# Shaping a minibinder against Caldivirga SRP19

A tryptophan sits in a loop of the target, with a proline and an arginine just before it and a phenylalanine just after. The target is the signal recognition particle 19 kDa protein from Caldivirga, or possibly one domain of it, and the binder is a helical miniprotein of 89 residues. All structures and binding effects here are inferred by computation, and none is measured.

Target sequence: MGKKDYWVVWRINIDSTVSRSNGRVVPRQLAVDKPTLEEIAKAASMLGLKYEAHPEKKHPRHWFEEDYVGCIYVYKVDDYSRRSLIKKLAQIVKSSRRGG

Starting binder: SSLSAREERERAKRVKRIVRKPLSQFLSEDNIEEEDYVDFVIGLIKYLSQQVSKKDAQEILNEALRRIAKKKERVKKEEEEEKKKKSHQ

In silico complex, binder last:
Amino acid sequence: MGKKDYWVVWRINIDSTVSRSNGRVVPRQLAVDKPTLEEIAKAASMLGLKYEAHPEKKHPRHWFEEDYVGCIYVYKVDDYSRRSLIKKLAQIVKSSRRGG
Amino acid sequence: SSLSAREERERAKRVKRIVRKPLSQFLSEDNIEEEDYVDFVIGLIKYLSQQVSKKDAQEILNEALRRIAKKKERVKKEEEEEKKKKSHQ
């Protein structure tokens, strides 16, 4: 029974190439093709959130697969639920790729 | 047949060795949630089914499940000891 003051946001949580059963948590139309952890971290920074990047951490379900690594710890704030935070991060990454 | 059996045994030994370190790394994580244990086991089953026979997969999985159970018992004991200390204050 863990006590965490942060959410774990996996790179694959917003990856349009990953199925929901494999870890995507946003609609595919909101998701981004193979997002980088740097892009997600920058999105968290733009929201003024405290975060820690962990590019080497493996998703438990994909522990034996290489393509499903990378997460950030985003310290919890009352403004967001985990899901609403991940959706906002996806929106920012997607907007950033479109030039702006 | 005996050659095929030897190849199967060698593959099982290699896969067992490959699994050992990742399993130890997983179990060394802090605050492993039950969902994480379930996810890890599902992922391990998938990996093993692609690498070795059902018999060898079950052997490797059983060892992993034994180590998971041991970790859960250690965490439970630590939680009980912490509660006991608080009840004596």
């Amino acid at each position: 029974m863990g006590k965490k003051d942060y959410w774990v946001v996996w790179r694959i949580n917003i990856d349009s190439t990953v199925s929901r059963s494999n870890g995507r948590v946003v609609p595919r139309q909101l998701a981004v093709d193979k997002p980088t952890l740097e892009e997600i971290a920058k999105a968290a920074s733009m929201l003024g959130l405290k975060y820690e990047a962990h590019p080497e951490k493996k998703h438990p379900r994909h522990w034996f697969e290489e393509d499903y690594v990378g997460c950030i710890y985003v310290y919890k704030v009352d403004d967001y639920s985990r899901r609403s935070l991940i959706k906002k991060l996806a929106q920012i990454v997607k907007s950033s790729r479109r030039g702006g | 047949s005996s050659l095929s059996a030897r190849e199967e045994r060698e593959r099982a030994k290699r896969v067992k060795r490959i699994v050992r370190k990742p399993l130890s790394q997983f179990l060394s994580e802090d605050n492993i949630e039950e969902e994480d244990y379930v996810d890890f086991v599902i992922g391990l089953i998938k990996y093993l089914s692609q690498q070795v026979s059902k018999k060898d997969a079950q052997e490797i999985l059983n060892e992993a499940l034994r180590r998971i159970a041991k970790k859960k018992e250690r965490v439970k004991k630590e939680e009980e000891e912490e509660k006991k200390k608080k009840s004596h204050q």

Each variant is made from, and compared with, the best design so far, which we call the parent sequence.

## 1. Position 36

We begin with threonine in place of Asp36, a residue of the binder's second helix that rests against the target's Pro60. If this replacement is engineered into the binder, the target is predicted to find it a looser partner. Thr36 still meets Pro60, so the contacts leave the loss unexplained. Aspartate stays.

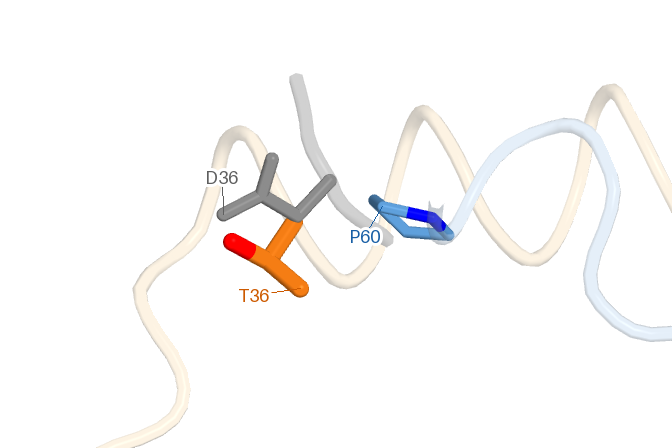
Threonine replaces Asp36 beside Pro60, with the old side chain in gray, the new one in orange and target residues in blue. Only one of the repeated predictions is pictured each time, with dashes for its possible hydrogen bonds; a bond that most other predictions lack is treated as absent in the text.

## 2. Position 39

Next comes glutamate in place of Asp39, which lies against the target's Pro60 and Arg61 and forms a salt bridge with the arginine. Introduced into the parent sequence, it produces no net change in predicted binding. Glu39 keeps these contacts, suggesting that either acid can reach the flexible arginine. The parent is retained.

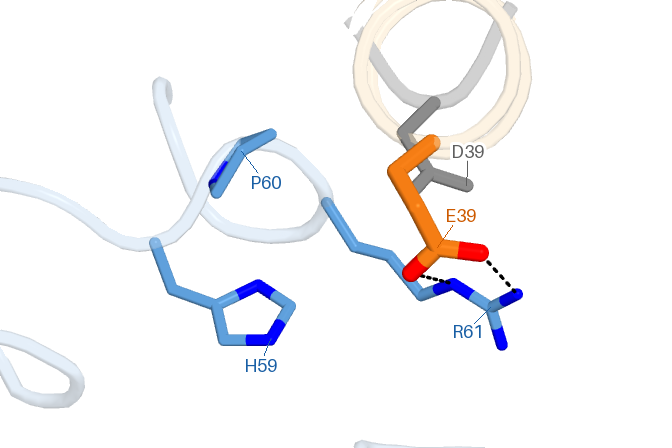
Glutamate replaces Asp39 near the target's His59, Pro60 and Arg61.

## 3. Positions 36 and 44

This variant has glutamate in place of Asp36 and tyrosine in place of Leu44, second-helix residues that touch the target's Pro60 and Phe64, respectively. Swapped in together, they leave modelled binding about the same.

Both keep their partners, Glu36 adds a salt bridge to the target's Lys4, and binder Phe40 reaches Pro60. However, binder Pro22 loses its backbone hydrogen bond to the target's Trp63, and binder Lys46 its salt bridge to Glu65. Gains and losses may cancel. Neither replacement is kept.

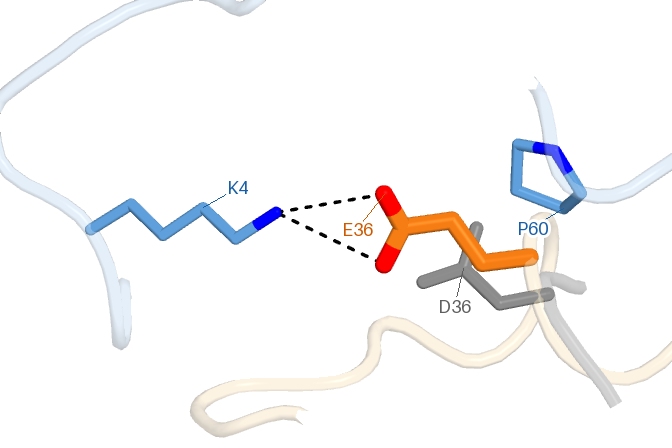
Glutamate replaces Asp36 near the target's Lys4 and Pro60.

## 4. Position 25

In the first helix, we consider threonine in place of Gln25, which only grazes the target's Trp63. In the predictions, this appears neutral. Thr25 does settle against the tryptophan, but the added contact seems to be worth little, and glutamine remains.

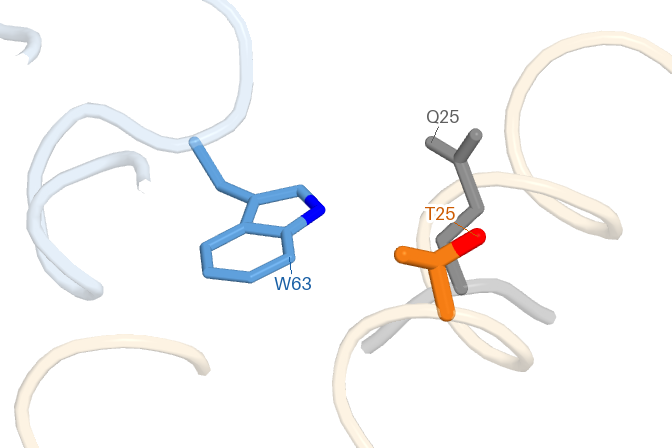
Threonine replaces Gln25 beside the target's Trp63.

## 5. Position 22

Now take alanine in place of Pro22, a first-helix residue that touches the target's Phe64 and hydrogen-bonds through its backbone to Trp63. With this replacement, the target is expected to find the binder a tighter partner.

Ala22 keeps the Phe64 contact but loses the hydrogen bond, so the contacts do not account for the gain. Proline lacks a backbone NH and often distorts helices, and alanine may simply suit this helix better. The variant becomes the parent sequence.

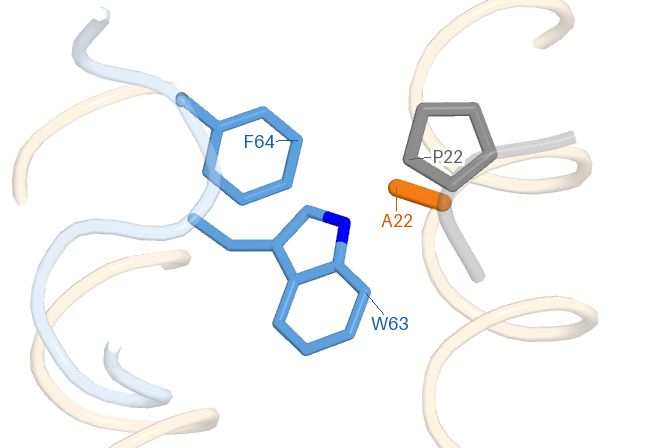
Alanine replaces Pro22 near the target's Trp63 and Phe64.

## 6. Positions 40 and 43

Here we have leucine in place of Phe40 and glutamine in place of Gly43, both in the second helix. Phe40 lies against the target's Trp63 and Phe64, while Gly43 brushes Arg61 and Phe64. Introduced into the parent, the pair produces a large loss in predicted binding.

No reliable binding arrangement emerges. Leucine may supply too little flat surface, or glutamine may crowd a space where glycine fits, but this variant cannot separate the two. Both are discarded.

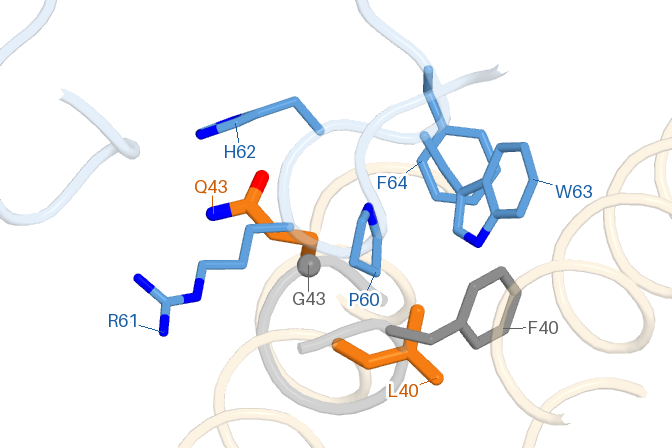
Leucine replaces Phe40 and glutamine replaces Gly43, shown with the target's loop from Pro60 to Phe64.

## 7. Position 44

The next replacement is threonine in place of Leu44, which contacts the target's Phe64. Swapped into the parent sequence, it boosts computed binding.

Thr44 hydrogen-bonds to the target's Trp63, and binder Ile18, Val19 and Ala22 gather around that ring. In exchange, binder Ala22 and Phe40 leave Phe64, and Phe26 leaves Trp63. The smaller side chain probably makes room for the tryptophan while offering a hydroxyl to its ring NH. Thr44 is carried forward alongside Ala22.

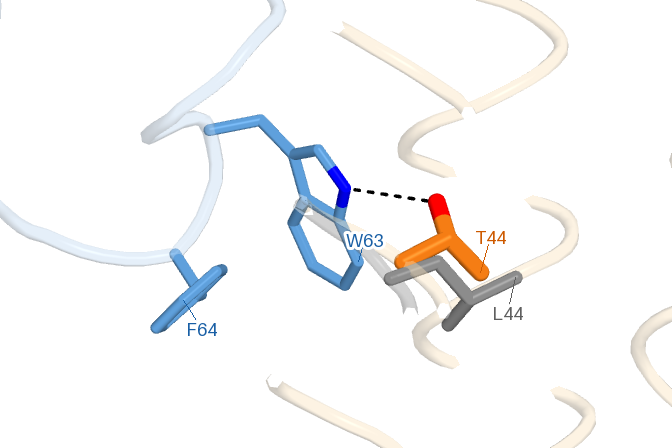
Threonine replaces Leu44 near the target's Trp63 and Phe64.

## 8. Positions 36 and 66

This variant carries tryptophan in place of Asp36, which touches the target's Pro60, and glutamine in place of Arg66, a third-helix residue with no lasting hold on the target. In the models, the combination appears to strengthen binding.

Trp36 keeps Pro60 and extends to the target's Val8 and Trp10, on a strand, and to Arg82, on a helix. Gln66 stays clear of the interface. A broad ring covering this largely nonpolar patch is a plausible explanation, although neither replacement is tested alone. Both enter the parent sequence.

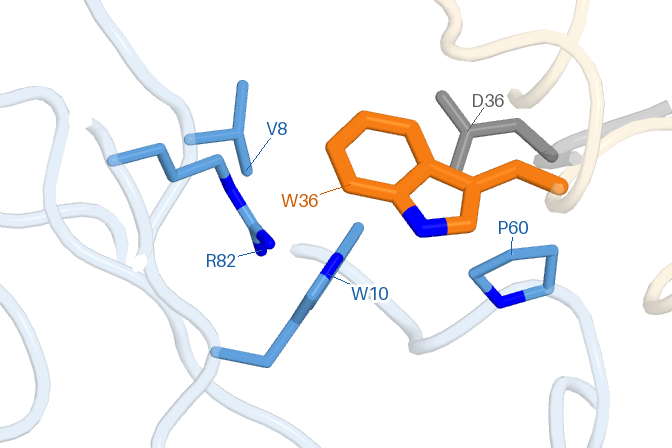
Tryptophan replaces Asp36 among the target's Val8, Trp10, Pro60 and Arg82.

## 9. Position 29

We turn to phenylalanine in place of Glu29, in the loop between the binder's first two helices. In the current parent, Glu29 hydrogen-bonds to the target's Tyr6 and Tyr73, leans on Tyr73, and forms a salt bridge with Lys57. Given this replacement, the target is predicted to find the binder a looser partner.

Phe29 lies against Trp10 and Lys57 but cannot make the polar bonds, and nearby binder Asn31 loses its hold on Tyr6. Nonpolar contact seems a poor substitute for that network. Glutamate stays.

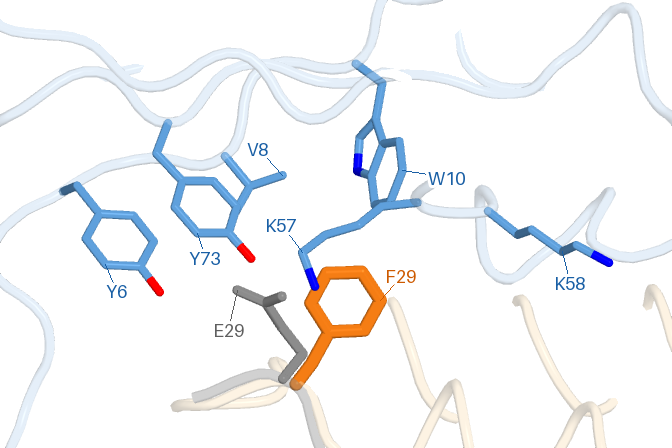
Phenylalanine replaces Glu29 near the target's Tyr6, Trp10, Lys57 and Tyr73.

## 10. Position 31

In the same loop comes lysine in place of Asn31, which touches the target's Lys4 and Tyr6 and hydrogen-bonds to the Tyr6 backbone. Introduced into the parent, it produces a loss in modelled binding.

Lys31 touches Lys4 and bonds to it through its own backbone, but lets go of Tyr6. Binder Glu29 also loses its hydrogen bond to Tyr73, Trp36 leaves Trp10, and Phe40 leaves Pro60. Asparagine's short amide may anchor the loop and so position its neighbours. It is retained.

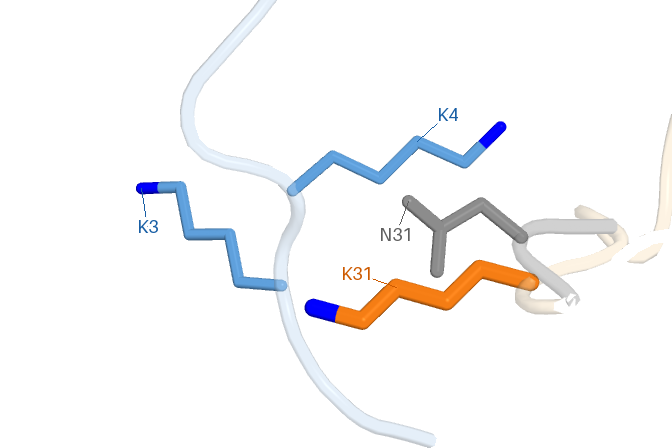
Lysine replaces Asn31 near the target's Lys3 and Lys4, with the old binder overlaid on the new pose.

## 11. Position 46

Consider arginine in place of Lys46, a second-helix residue that touches the target's Phe64 and pairs with its Glu65. Swapped in, it does not appreciably alter predicted binding. Arg46 keeps both interactions and adds hydrogen bonds to the target's His62 and the Arg61 backbone. These bring no clear benefit, perhaps because water satisfies those groups equally well. Lysine remains.

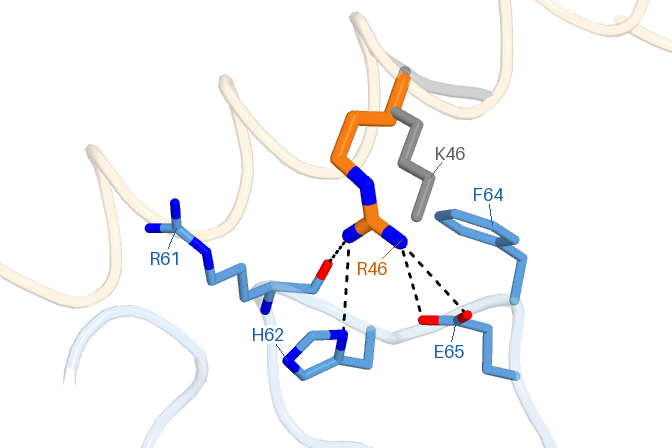
Arginine replaces Lys46 near the target's Arg61, His62, Phe64 and Glu65.

## 12. Position 40

Next is histidine in place of Phe40, which now rests against the target's Pro60 and Trp63. According to the computation, this appears to compromise binding severely, and the binder cannot be placed with confidence. Histidine is also aromatic, but smaller and more polar, so the site probably needs phenylalanine's larger, nonpolar face. The parent stands.

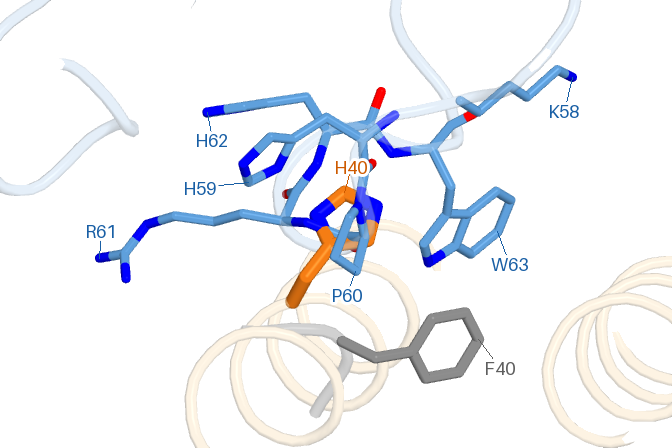
Histidine replaces Phe40 beside the target's loop from Lys58 to Trp63, with the variant overlaid on the earlier pose.

## 13. Positions 29 and 36

This variant has valine in place of Glu29 and glutamate in place of Trp36. The old glutamate bonds to the target's Tyr6, Lys57 and Tyr73, and the tryptophan spans Val8, Trp10, Pro60 and Arg82. With both replacements, the target is expected to hold the binder more loosely.

The binder shifts. Val29 finds no stable partner, while Glu36 keeps only Pro60 and adds a salt bridge to Lys4. Binder Asn31 loses Tyr6, and Lys46 loses Glu65. The new charge pair apparently cannot make up for all this, though either replacement could be responsible. Neither is kept.

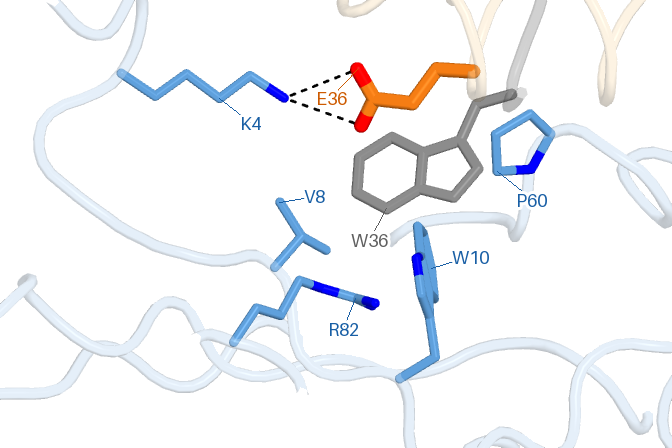
Glutamate replaces Trp36 near the target's Lys4, Val8, Trp10, Pro60 and Arg82.

## 14. Positions 79 and 86

In the third helix we have aspartate in place of Glu79, which forms a salt bridge with the target's Lys4, and arginine in place of Lys86, which has no regular partner on the target. Introduced together, they produce no net change in computed binding. Neither new residue engages the target consistently, suggesting that the lost bridge is dispensable. The parent is unchanged.

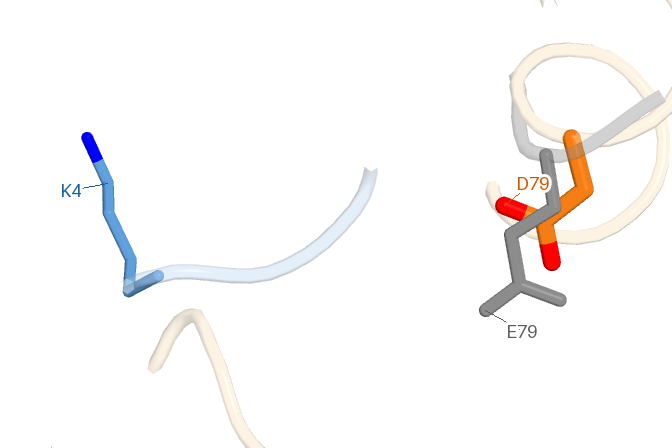
Aspartate replaces Glu79 near the target's Lys4.

## 15. Positions 31 and 40

Now take tyrosine in place of Asn31, which holds the target's Lys4 and Tyr6, with lysine in place of Phe40, which meets Pro60 and Trp63. Swapped into the parent, the pair sharply impairs predicted binding, leaving no dependable model of the complex. A charge in a nonpolar site would be costly, consistent with the histidine result, but Tyr31 may contribute too. Both are dropped.

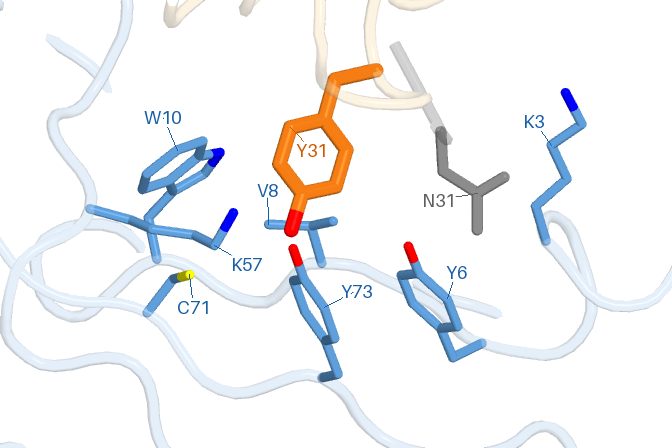
Tyrosine replaces Asn31 near the target's Lys3, Tyr6, Trp10 and Tyr73, with the variant overlaid on the earlier pose.

## 16. Position 44

Here is methionine in place of Thr44, the residue that hydrogen-bonds to the target's Trp63. In the predictions, it appears to weaken binding greatly.

Met44 touches Phe64 instead, as leucine and tyrosine do at this position. Binder Ile18, Val19 and Ala22 all release Trp63, the latter two turning to Phe64, and Phe26 returns to the tryptophan. This largely reverses variant 7 and supports the inference that a small, hydroxyl-bearing residue lets Trp63 nestle against the first helix. Threonine stays.

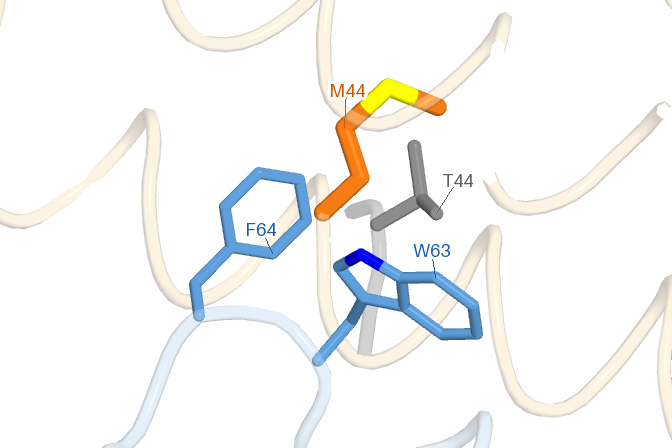
Methionine replaces Thr44 near the target's Trp63 and Phe64.

## 17. Position 19

We next examine proline in place of Val19, a first-helix residue lying against the target's Trp63. If it is engineered into the binder, the target is predicted to find a much looser partner.

Pro19 still touches Trp63. Binder Phe26 gains Lys58 and Trp63, and Glu33 pairs with Arg82, but Trp36 leaves Val8 and Trp10, and Phe40 leaves Pro60. Proline probably distorts the helix, disturbing contacts well beyond its own. Valine is retained.

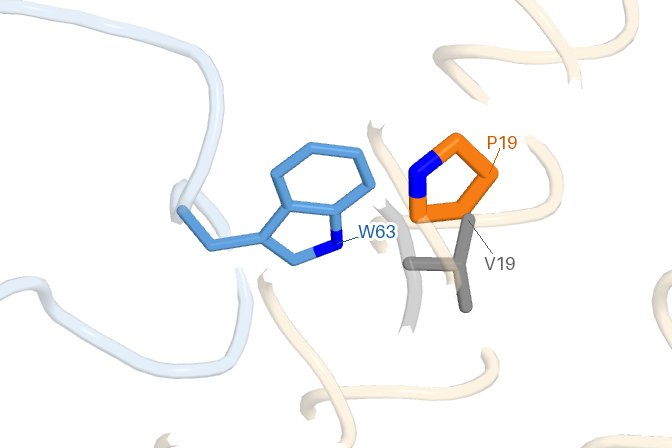
Proline replaces Val19 beside the target's Trp63.

## 18. Position 31

This variant has glutamate in place of Asn31, the loop residue that touches the target's Lys4 and bonds to the Tyr6 backbone. Introduced into the parent, it produces a loss in expected binding.

Glu31 touches only the target's Lys3, while binder Glu29 loses its hydrogen bond to Tyr73 and Phe40 loses Pro60. Since lysine and glutamate both fall short, asparagine's fit to the backbone probably matters more than charge. The parent stands.

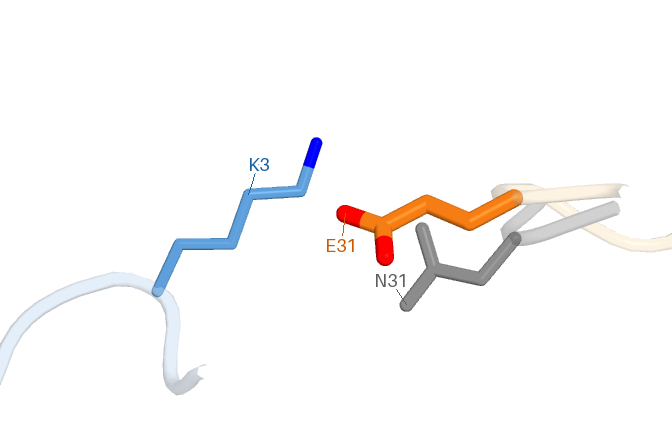
Glutamate replaces Asn31 near the target's Lys3, with the old binder overlaid on the new pose.

## 19. Positions 36 and 44

Consider aspartate in place of Trp36, which covers the target's Val8, Trp10, Pro60 and Arg82, and leucine in place of Thr44, which bonds to Trp63. Swapped in together, these starting residues severely impair modelled binding.

The binder shifts, with Asp36 touching Pro60 and pairing with Lys4, and Leu44 returning to Phe64. Binder Ala22 regains Phe64, Phe26 regains Trp63 and Glu33 meets Lys4, but Ile18, Val19 and Ala22 no longer surround Trp63. Gln66 is still present, so it evidently cannot sustain the predicted gains by itself. Neither replacement is kept.

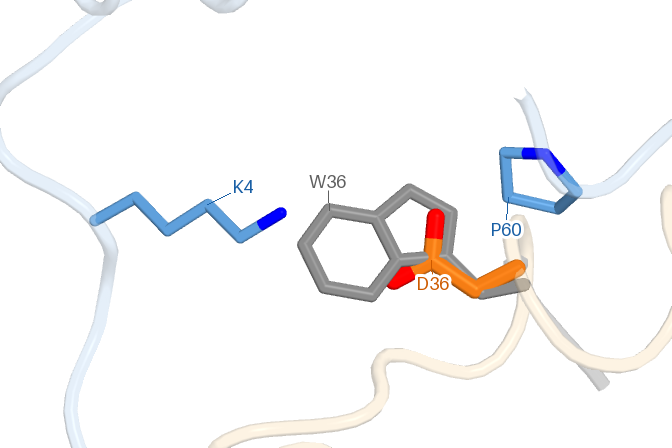
Aspartate replaces Trp36 near the target's Lys4 and Pro60, with the old binder overlaid on the new pose.

## What this target wants

The best design is variant 8, carrying Ala22, Trp36, Thr44 and Gln66. It is predicted to bind far better than the starting design, with a confidently modelled interface.

Final binder: SSLSAREERERAKRVKRIVRKALSQFLSEDNIEEEWYVDFVIGTIKYLSQQVSKKDAQEILNEALQRIAKKKERVKKEEEEEKKKKSHQ

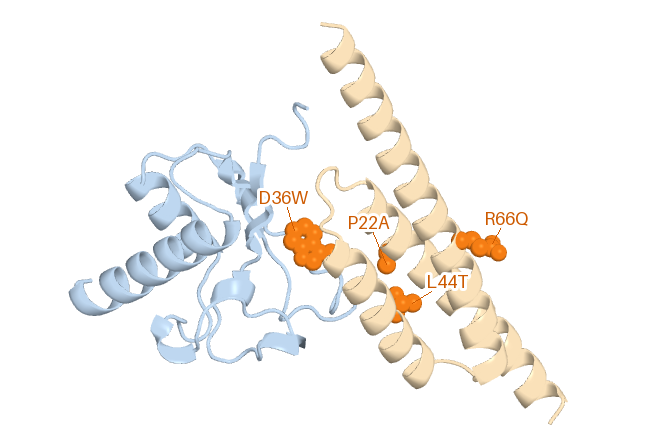
The final complex shows the target in pale blue and the binder in pale orange, with side chains that differ from the start as orange spheres.

The predictions favor a binder that encloses the target's Trp63. Binder Ile18, Val19 and Ala22 supply nonpolar surface, a small Thr44 supplies a hydrogen bond, and Phe40 lies against both Trp63 and Pro60, with Tyr47 touching Trp63 and Phe64. They also favor a broad ring at binder position 36, reaching the target's Val8, Trp10 and Arg82, although that evidence comes from paired replacements.

The binder's loop does best with specific polar partners: Glu29 for the target's Tyr6, Lys57 and Tyr73, and Asn31 for the Tyr6 backbone. Elsewhere there is more latitude, with either acid at position 39 facing Arg61, and lysine or arginine at position 46 facing Glu65.

The predictions argue against proline at binder positions 19 and 22, a bulky residue at 44, a polar one at 40, and giving up the loop's hydrogen bonds for nonpolar contact or added charge.